A tryptophan in a loop near the start of the chain marks one edge of our site, beside a row of largely hydrophobic strand residues. The target was a NUDIX domain-containing protein from Bacteroidales, possibly a single domain of it, and the binder was a nanobody. All structures and binding changes came from computation, with nothing measured at the bench.

The target: MEPLVVKICEGWLQSGEHRLVAIMARYRGGWIWVMNRNRSTWELPGGHIETGEEPDETASRELFEETGALDFSMVPLFDYTIQQGSARSDCRMFYAAVTKLGALPQSEIQKIGMFDSPPDELTYEGVQLQLFEAALGYVSES

The starting nanobody: QVQLVESGGGLVQAGGSLRLSCAASGSITSDDAMGWYRQAPGKQRELVAAILIEVRPPYADSVKGRFTLSRDNAKNTVYLQMNSLKPEDTAVYYCNVLTKNPYWGQGTQVTVSS

In silico complex, binder last:
């Protein structure tokens, strides 16, 4: 299996071509990570853009579906690409400020966790850390 | 229940300036994220800039240094100051709020003549 390569983009990629979103979500001072039902590793909330959705709509939908977030506000931060061999996906990274978190919906996610910094056991650790660190550069410490 | 009202568009010569406004009402407050997107003829809609407290505003590369996004909390309004306008800035500009249920304004036309 060829390695996954992530590249943080300096500008926005062409609209209409995005396939995935990822979300750095803050709740009560911590960051929300999710664990897929089939894994024992953590990843950022996110998912596939569905037909007819803009990335913003996907990010809002995926955040609720994967974490149970009921009240939040979010902004896009940057685009990135994921490459594996000849396959490329155009992606958008979001920041979300969550103010109300409800019950976790039935989904592919077995649980969520709140962490002050990225947890130790990450799905595709290099990719997740690179995305998190890039996104953190947009967030003020206060 | 949410209303976004964009204004400030118009016709301007290259090198000129415009200030776009987006007034939010309903359940949207000054602590919610707001953004500006634009759609030029024959092109897909692109993000121009966005604002949320605690976050450094992201800008499209093509507008950095020329456009400035700001917020007036008392009026629940965001502004896009557009300086040094170019013909390629010609587009319909849309205000957006990205909460659990995203909402879009109706758009305001900006036309920059050479």
């Amino acid at each position: 299996m060829e390695p996954l390569v992530v590249k943080i983009c300096e500008g926005w990629l062409q609209s209409g071509e995005h396939r995935l979103v990822a979300i750095m979500a803050r709740y009560r001072g911590g960051w929300i990570w999710v664990m897929n039902r089939n894994r024992s590793t953590w990843e950022l909330p996110g998912g596939h853009i569905e037909t007819g959705e803009e990335p913003d709509e996907t990010a809002s939908r995926e955040l609720f579906e994967e974490t149970g977030a009921l009240d939040f506000s979010m902004v896009p931060l940057f685009d990135y690409t994921i490459q594996q061999g000849s396959a490329r996906s155009d992606c958008r990274m979001f920041y979300a400020a969550v103010t109300k978190l409800g019950a976790l919906p039935q989904s592919e996610i077995q649980k969520i966790g709140m962490f002050d910094s990225p947890p130790d056991e990450l799905t595709y650790e290099g990719v997740q850390l690179q995305l998190f660190e890039a996104a953190l550069g947009y967030v003020s410490e206060s | 229940q949410v209303q976004l009202v964009e204004s400030g568009g118009g016709l301007v010569q290259a090198g000129g300036s415009l200030r776009l406004s987006c007034a939010a009402s309903g359940s949207i407050t000054s602590d919610d994220a707001m953004g500006w997107y634009r759609q030029a003829p024959g092109k897909q809609r692109e993000l121009v800039a966005a604002i949320l407290i605690e976050v450094r505003p992201p800008y499209a590369d093509s507008v950095k240094g020329r456009f400035t996004l700001s917020r007036d909390n008392a009026k629940n309004t965001v502004y896009l100051q557009m300086n040094s306008l170019k013909p390629e800035d010609t587009a319909v500009y849309y205000c957006n709020v990205l909460t659990k249920n995203p909402y879009w304004g109706q758009g305001t036309q900006v036309t920059v003549s050479s």

Residues are numbered sequentially along each chain, without an antibody numbering scheme.

## Variant 1: P58R

Our model estimated that changing P to R at position 58, in CDR2, boosted binding. The proline had only grazed the target's P76, L77 and Y138. Arginine packed against the target's W12, L77 and Y138 and hydrogen-bonded to the backbone of L77. Its long stem and polar tip probably suited a spot offering both hydrophobic surface and an available backbone group. This became the best design so far.

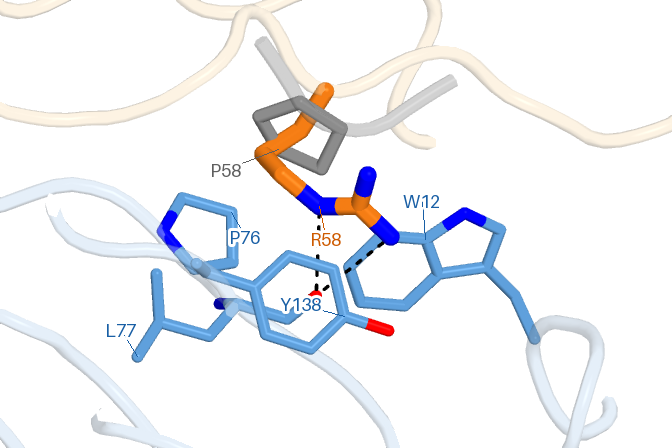
P to R at position 58, with the old side chain in gray, the new one in orange and the target's W12, P76, L77 and Y138 in blue. Throughout, dashed lines are the polar contacts of just the one model drawn; the discussion ignores those that don't recur across predictions.

## Variant 2: L52M

Per the model, binding moved upward again after L to M at position 52, also in CDR2. Leucine had rested on the target's V75 and Y95. Methionine kept both and reached S73 and A97, suggesting that a flexible, unbranched hydrophobic chain fitted these strands more fully. The change was carried forward.

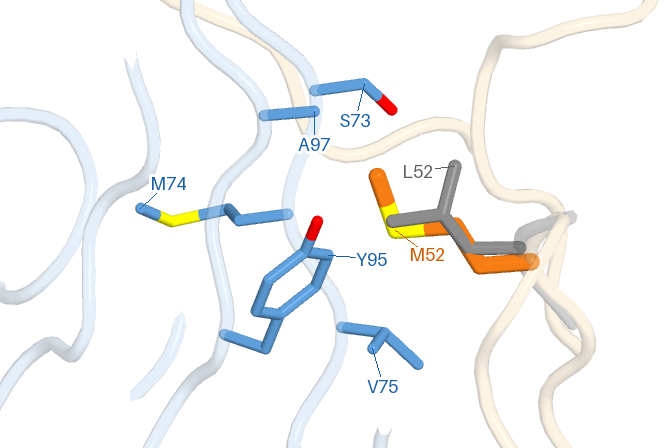
L to M at position 52, with the target's S73, M74, V75, Y95 and A97.

## Variant 3: D32S

With D to S at position 32, in CDR1, recognition of the target was predicted to continue about unaltered. Aspartate had packed against the target's S73, which the shorter serine hardly reached. That contact apparently mattered little, and D32 stayed.

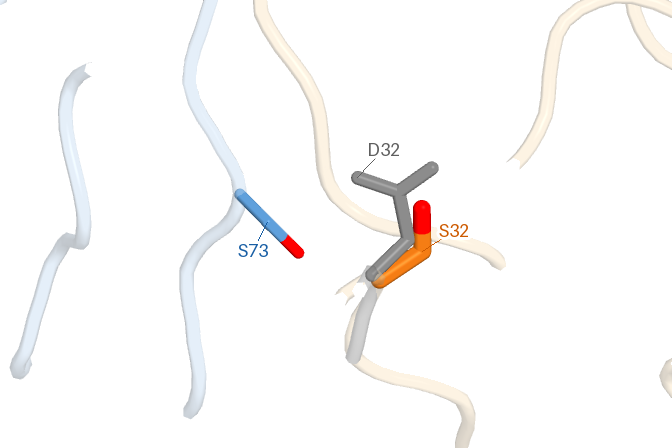
D to S at position 32, with the target's S73.

## Variant 4: D31V

Under the change of D to V at position 31, in CDR1, the modelled interaction was favoured. Neither residue made steady contact with the target. Elsewhere, the binder's A50 gained packing on the target's V75 and P76, while its D32 and A33 lost contacts with the target's S73. These shifts do not clearly explain the gain. The valine joined R58 and M52 in the best design so far.

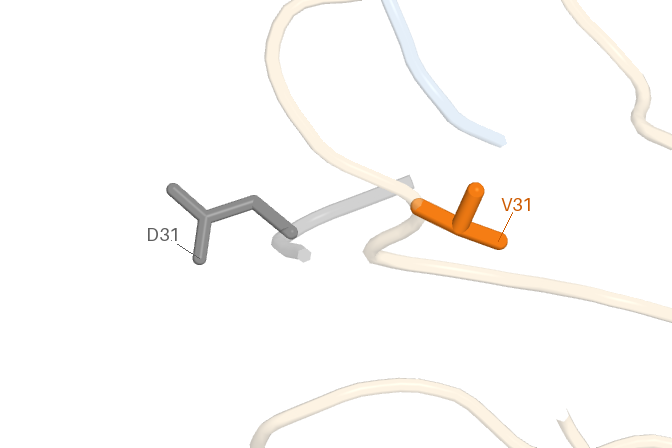
D to V at position 31, with the old binder laid onto the new pose and no target residue close enough to draw.

## Variant 5: R56M

Our model estimated that R to M at position 56, in CDR2, left binding essentially unchanged. Arginine had hydrogen-bonded to the backbone of the target's G137, packed on Y138 and paired backbone to backbone with it. Methionine lost only the G137 bond, so that bond and the positive charge seemed dispensable. R56 was retained.

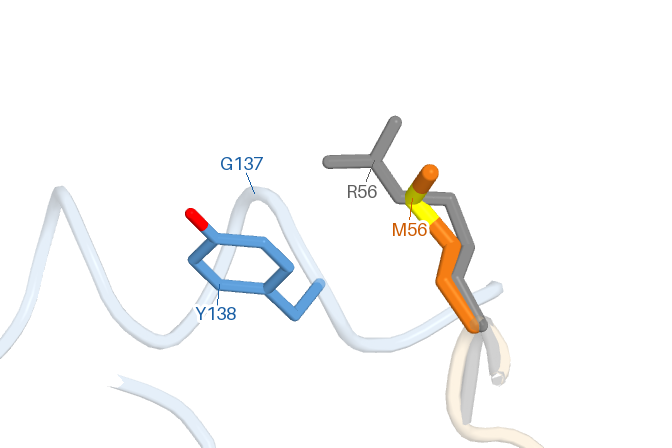
R to M at position 56, with the target's G137 and Y138.

## Variant 6: R56K

Per the model, binding moved neither up nor down after R to K at position 56. Lysine reproduced arginine's contacts with the target's G137 and Y138. All three residues tried here shared the backbone pairing and a long chain lying against Y138, which may be what counted. The change was not kept.

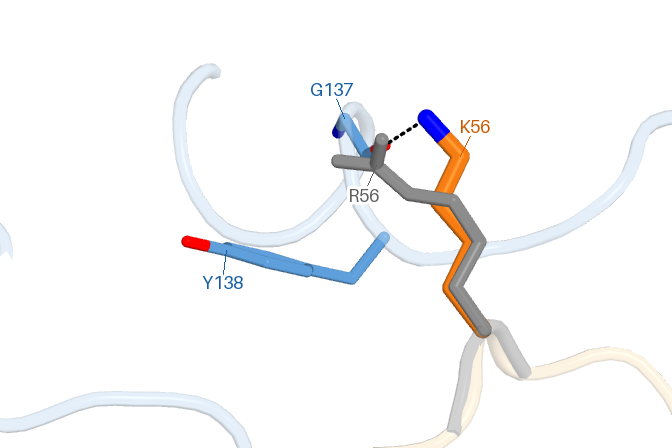
R to K at position 56, with the target's G137 and Y138.

## Variant 7: R58F

With R to F at position 58, recognition was predicted to deteriorate sharply. Phenylalanine packed on the target's W12 and P76, but gave up L77 and Y138, including the hydrogen bond to the L77 backbone. Farther away, the binder's Y37 lost the target's D56, and the binder's Q44 lost the target's S15. A rigid ring probably could not follow arginine's path and disturbed the wider fit. R58 stayed.

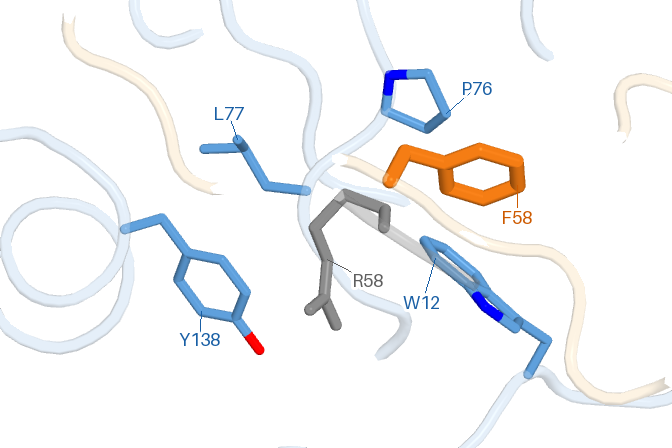
R to F at position 58, with the target's W12, P76, L77 and Y138.

## Variant 8: A50L

Under A to L at position 50, in CDR2, the modelled interaction was strongly disfavoured. Alanine had sat against the target's V75 and P76, whereas leucine touched only P76. The binder's Q44 also came away from the target's S15 and G16. A larger side chain making fewer contacts suggests that there was little room here, and the change was dropped.

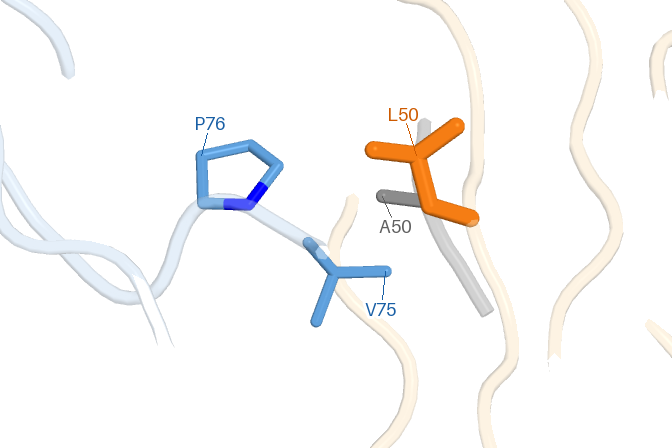
A to L at position 50, with the target's V75 and P76.

## Variant 9: M34L

Our model estimated that M to L at position 34, in CDR1, made no real difference to binding. Both residues merely brushed the target's V75. This position usually points into the nanobody's core, which may explain the indifference. M34 remained.

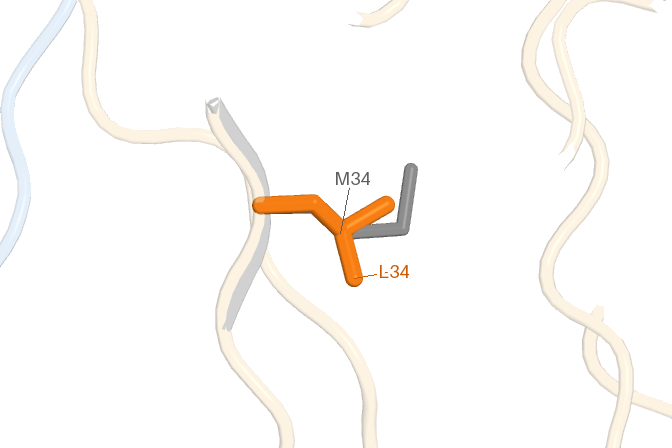
M to L at position 34, with no target residue close enough to draw.

## Variant 10: R58Y

Per the model, binding moved steeply downward after R to Y at position 58. Like phenylalanine, tyrosine settled on the target's W12 and P76 and lost L77 and Y138, and the binder's Y37 and Q44 again lost contacts. Its hydroxyl did not restore the bond to the target's backbone. Arginine's reach and flexibility thus seemed to matter along with its polar tip, and it was kept.

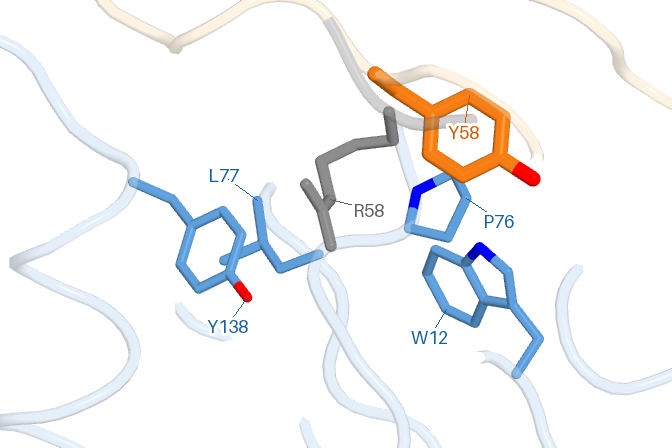
R to Y at position 58, with the target's W12, P76, L77 and Y138.

## Variant 11: N96S

With N to S at position 96, in CDR3, recognition was predicted to deteriorate. Asparagine had hydrogen-bonded to the target's D56, on a helix, while serine made no steady contact. Serine can also donate a hydrogen bond, but it was probably too short to reach the carboxylate. N96 stayed.

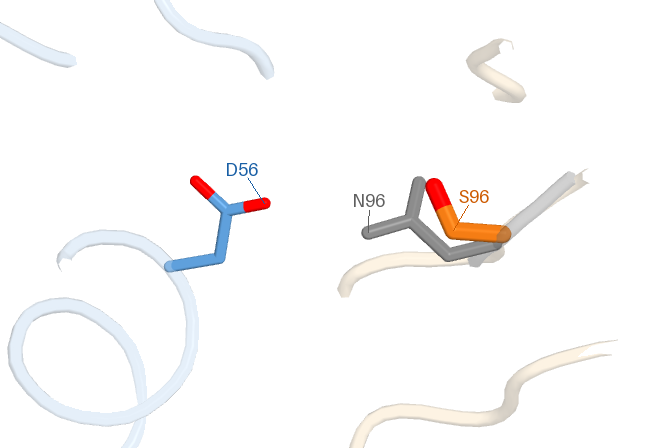
N to S at position 96, with the target's D56.

## Variant 12: M52R

Under M to R at position 52, the modelled interaction was heavily disfavoured. In the best design so far, methionine lay across the target's S73, M74, V75, Y95 and A97. Arginine hydrogen-bonded to S73 and kept V75 and Y95, but lost M74 and A97. The binder's Y59 and D61 also lost their bonds to the target's W12. A charged group was probably ill suited to this largely hydrophobic patch, and the change was discarded.

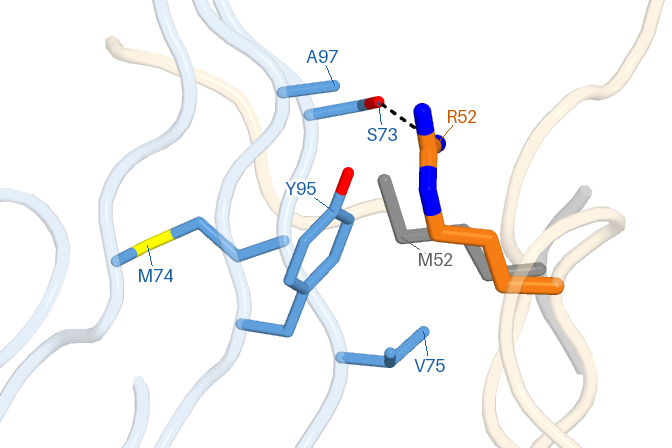
M to R at position 52, with the target's S73, M74, V75, Y95 and A97.

## Variant 13: E54Q

Our model estimated that E to Q at position 54, in CDR2, left binding about where it was. Both residues paired backbone to backbone with the target's S140. Glutamine added another hydrogen bond there and packed on S142, but these contacts near the possibly mobile end of the target chain seemed to add little. E54 was retained.

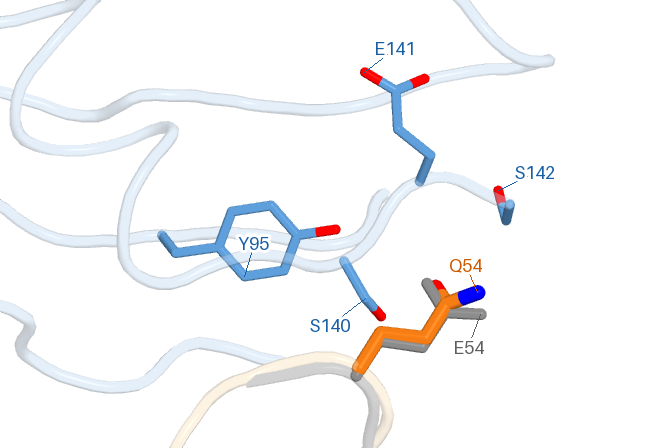
E to Q at position 54, with the target's Y95, S140, E141 and S142.

## Variant 14: L98W

Per the model, binding fell a long way after L to W at position 98, in CDR3. Leucine had packed among the target's D56, M74 and F94 and paired with the M74 backbone. Tryptophan kept that pairing and added a hydrogen bond to D56, but traded F94 for P76. The binder's Y37, Q44 and A50 all lost packing, suggesting that the ring was too bulky for the space. L98 stayed.

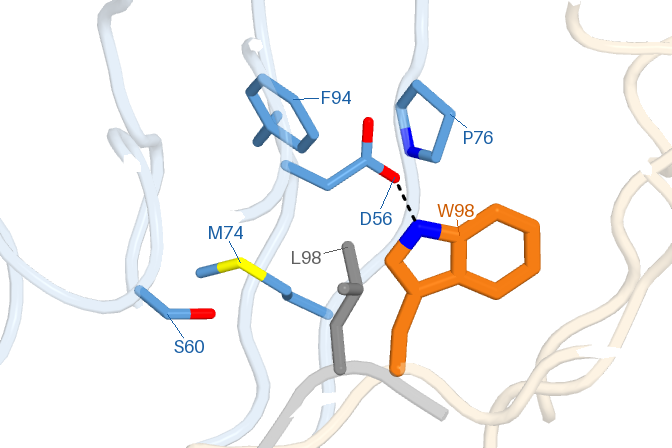
L to W at position 98, with the target's D56, S60, M74, P76 and F94.

## Variant 15: K100S

With K to S at position 100, in CDR3, recognition was predicted to weaken. Lysine had packed against the target's F64, L70 and F72. Serine still touched F72 and brought hydrogen bonds with S60, L70 and F72, but lost the packing on F64 and L70. Lysine's long hydrocarbon stem was probably worth more than those bonds, and it remained.

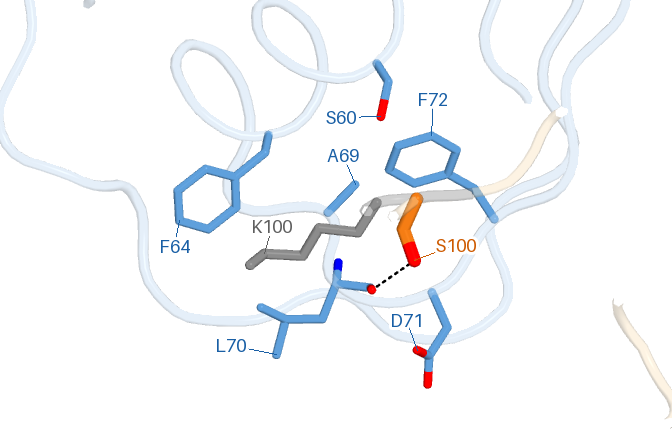
K to S at position 100, with the target's S60, F64, A69, L70, D71 and F72.

## The resulting design

The best design overall was variant 4, carrying P to R at position 58, L to M at position 52 and D to V at position 31. It was predicted to bind far better than the starting nanobody, with a confidently modelled interface.

Its sequence: QVQLVESGGGLVQAGGSLRLSCAASGSITSVDAMGWYRQAPGKQRELVAAIMIEVRPRYADSVKGRFTLSRDNAKNTVYLQMNSLKPEDTAVYYCNVLTKNPYWGQGTQVTVSS

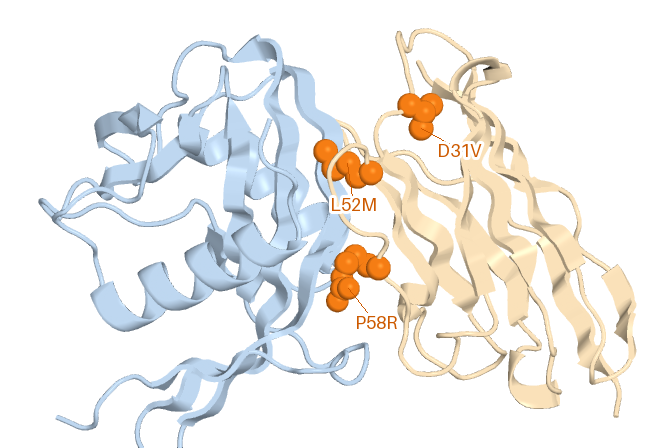
The final complex, with the target in pale blue, the binder in pale orange and the side chains that differ from the start as orange spheres.

## What this target wants

In CDR2, the predictions favoured arginine at position 58, spanning the target's W12, L77 and Y138 and bonding to its backbone. They also favoured a flexible hydrophobic methionine at 52, across the target's V75, Y95 and A97, and a small alanine at 50, against its V75 and P76.

In CDR3, they favoured asparagine at 96 to reach the target's D56, leucine at 98 beside its M74 and F94, and a long side chain at 100 to cover its F64, L70 and F72. Framework residues, including Y37, Q44 and L47, extended the interface but were never varied. Binder positions 32, 34, 54 and 56 tolerated the changes tried, and valine was preferred to aspartate at 31 for unclear reasons.

The predictions argued against aromatic rings at 58, extra bulk at 50 or 98, arginine's charge at 52 and shortening to serine at 96 or 100. At positions 52, 98 and 100, new hydrogen bonds did not make up for lost packing.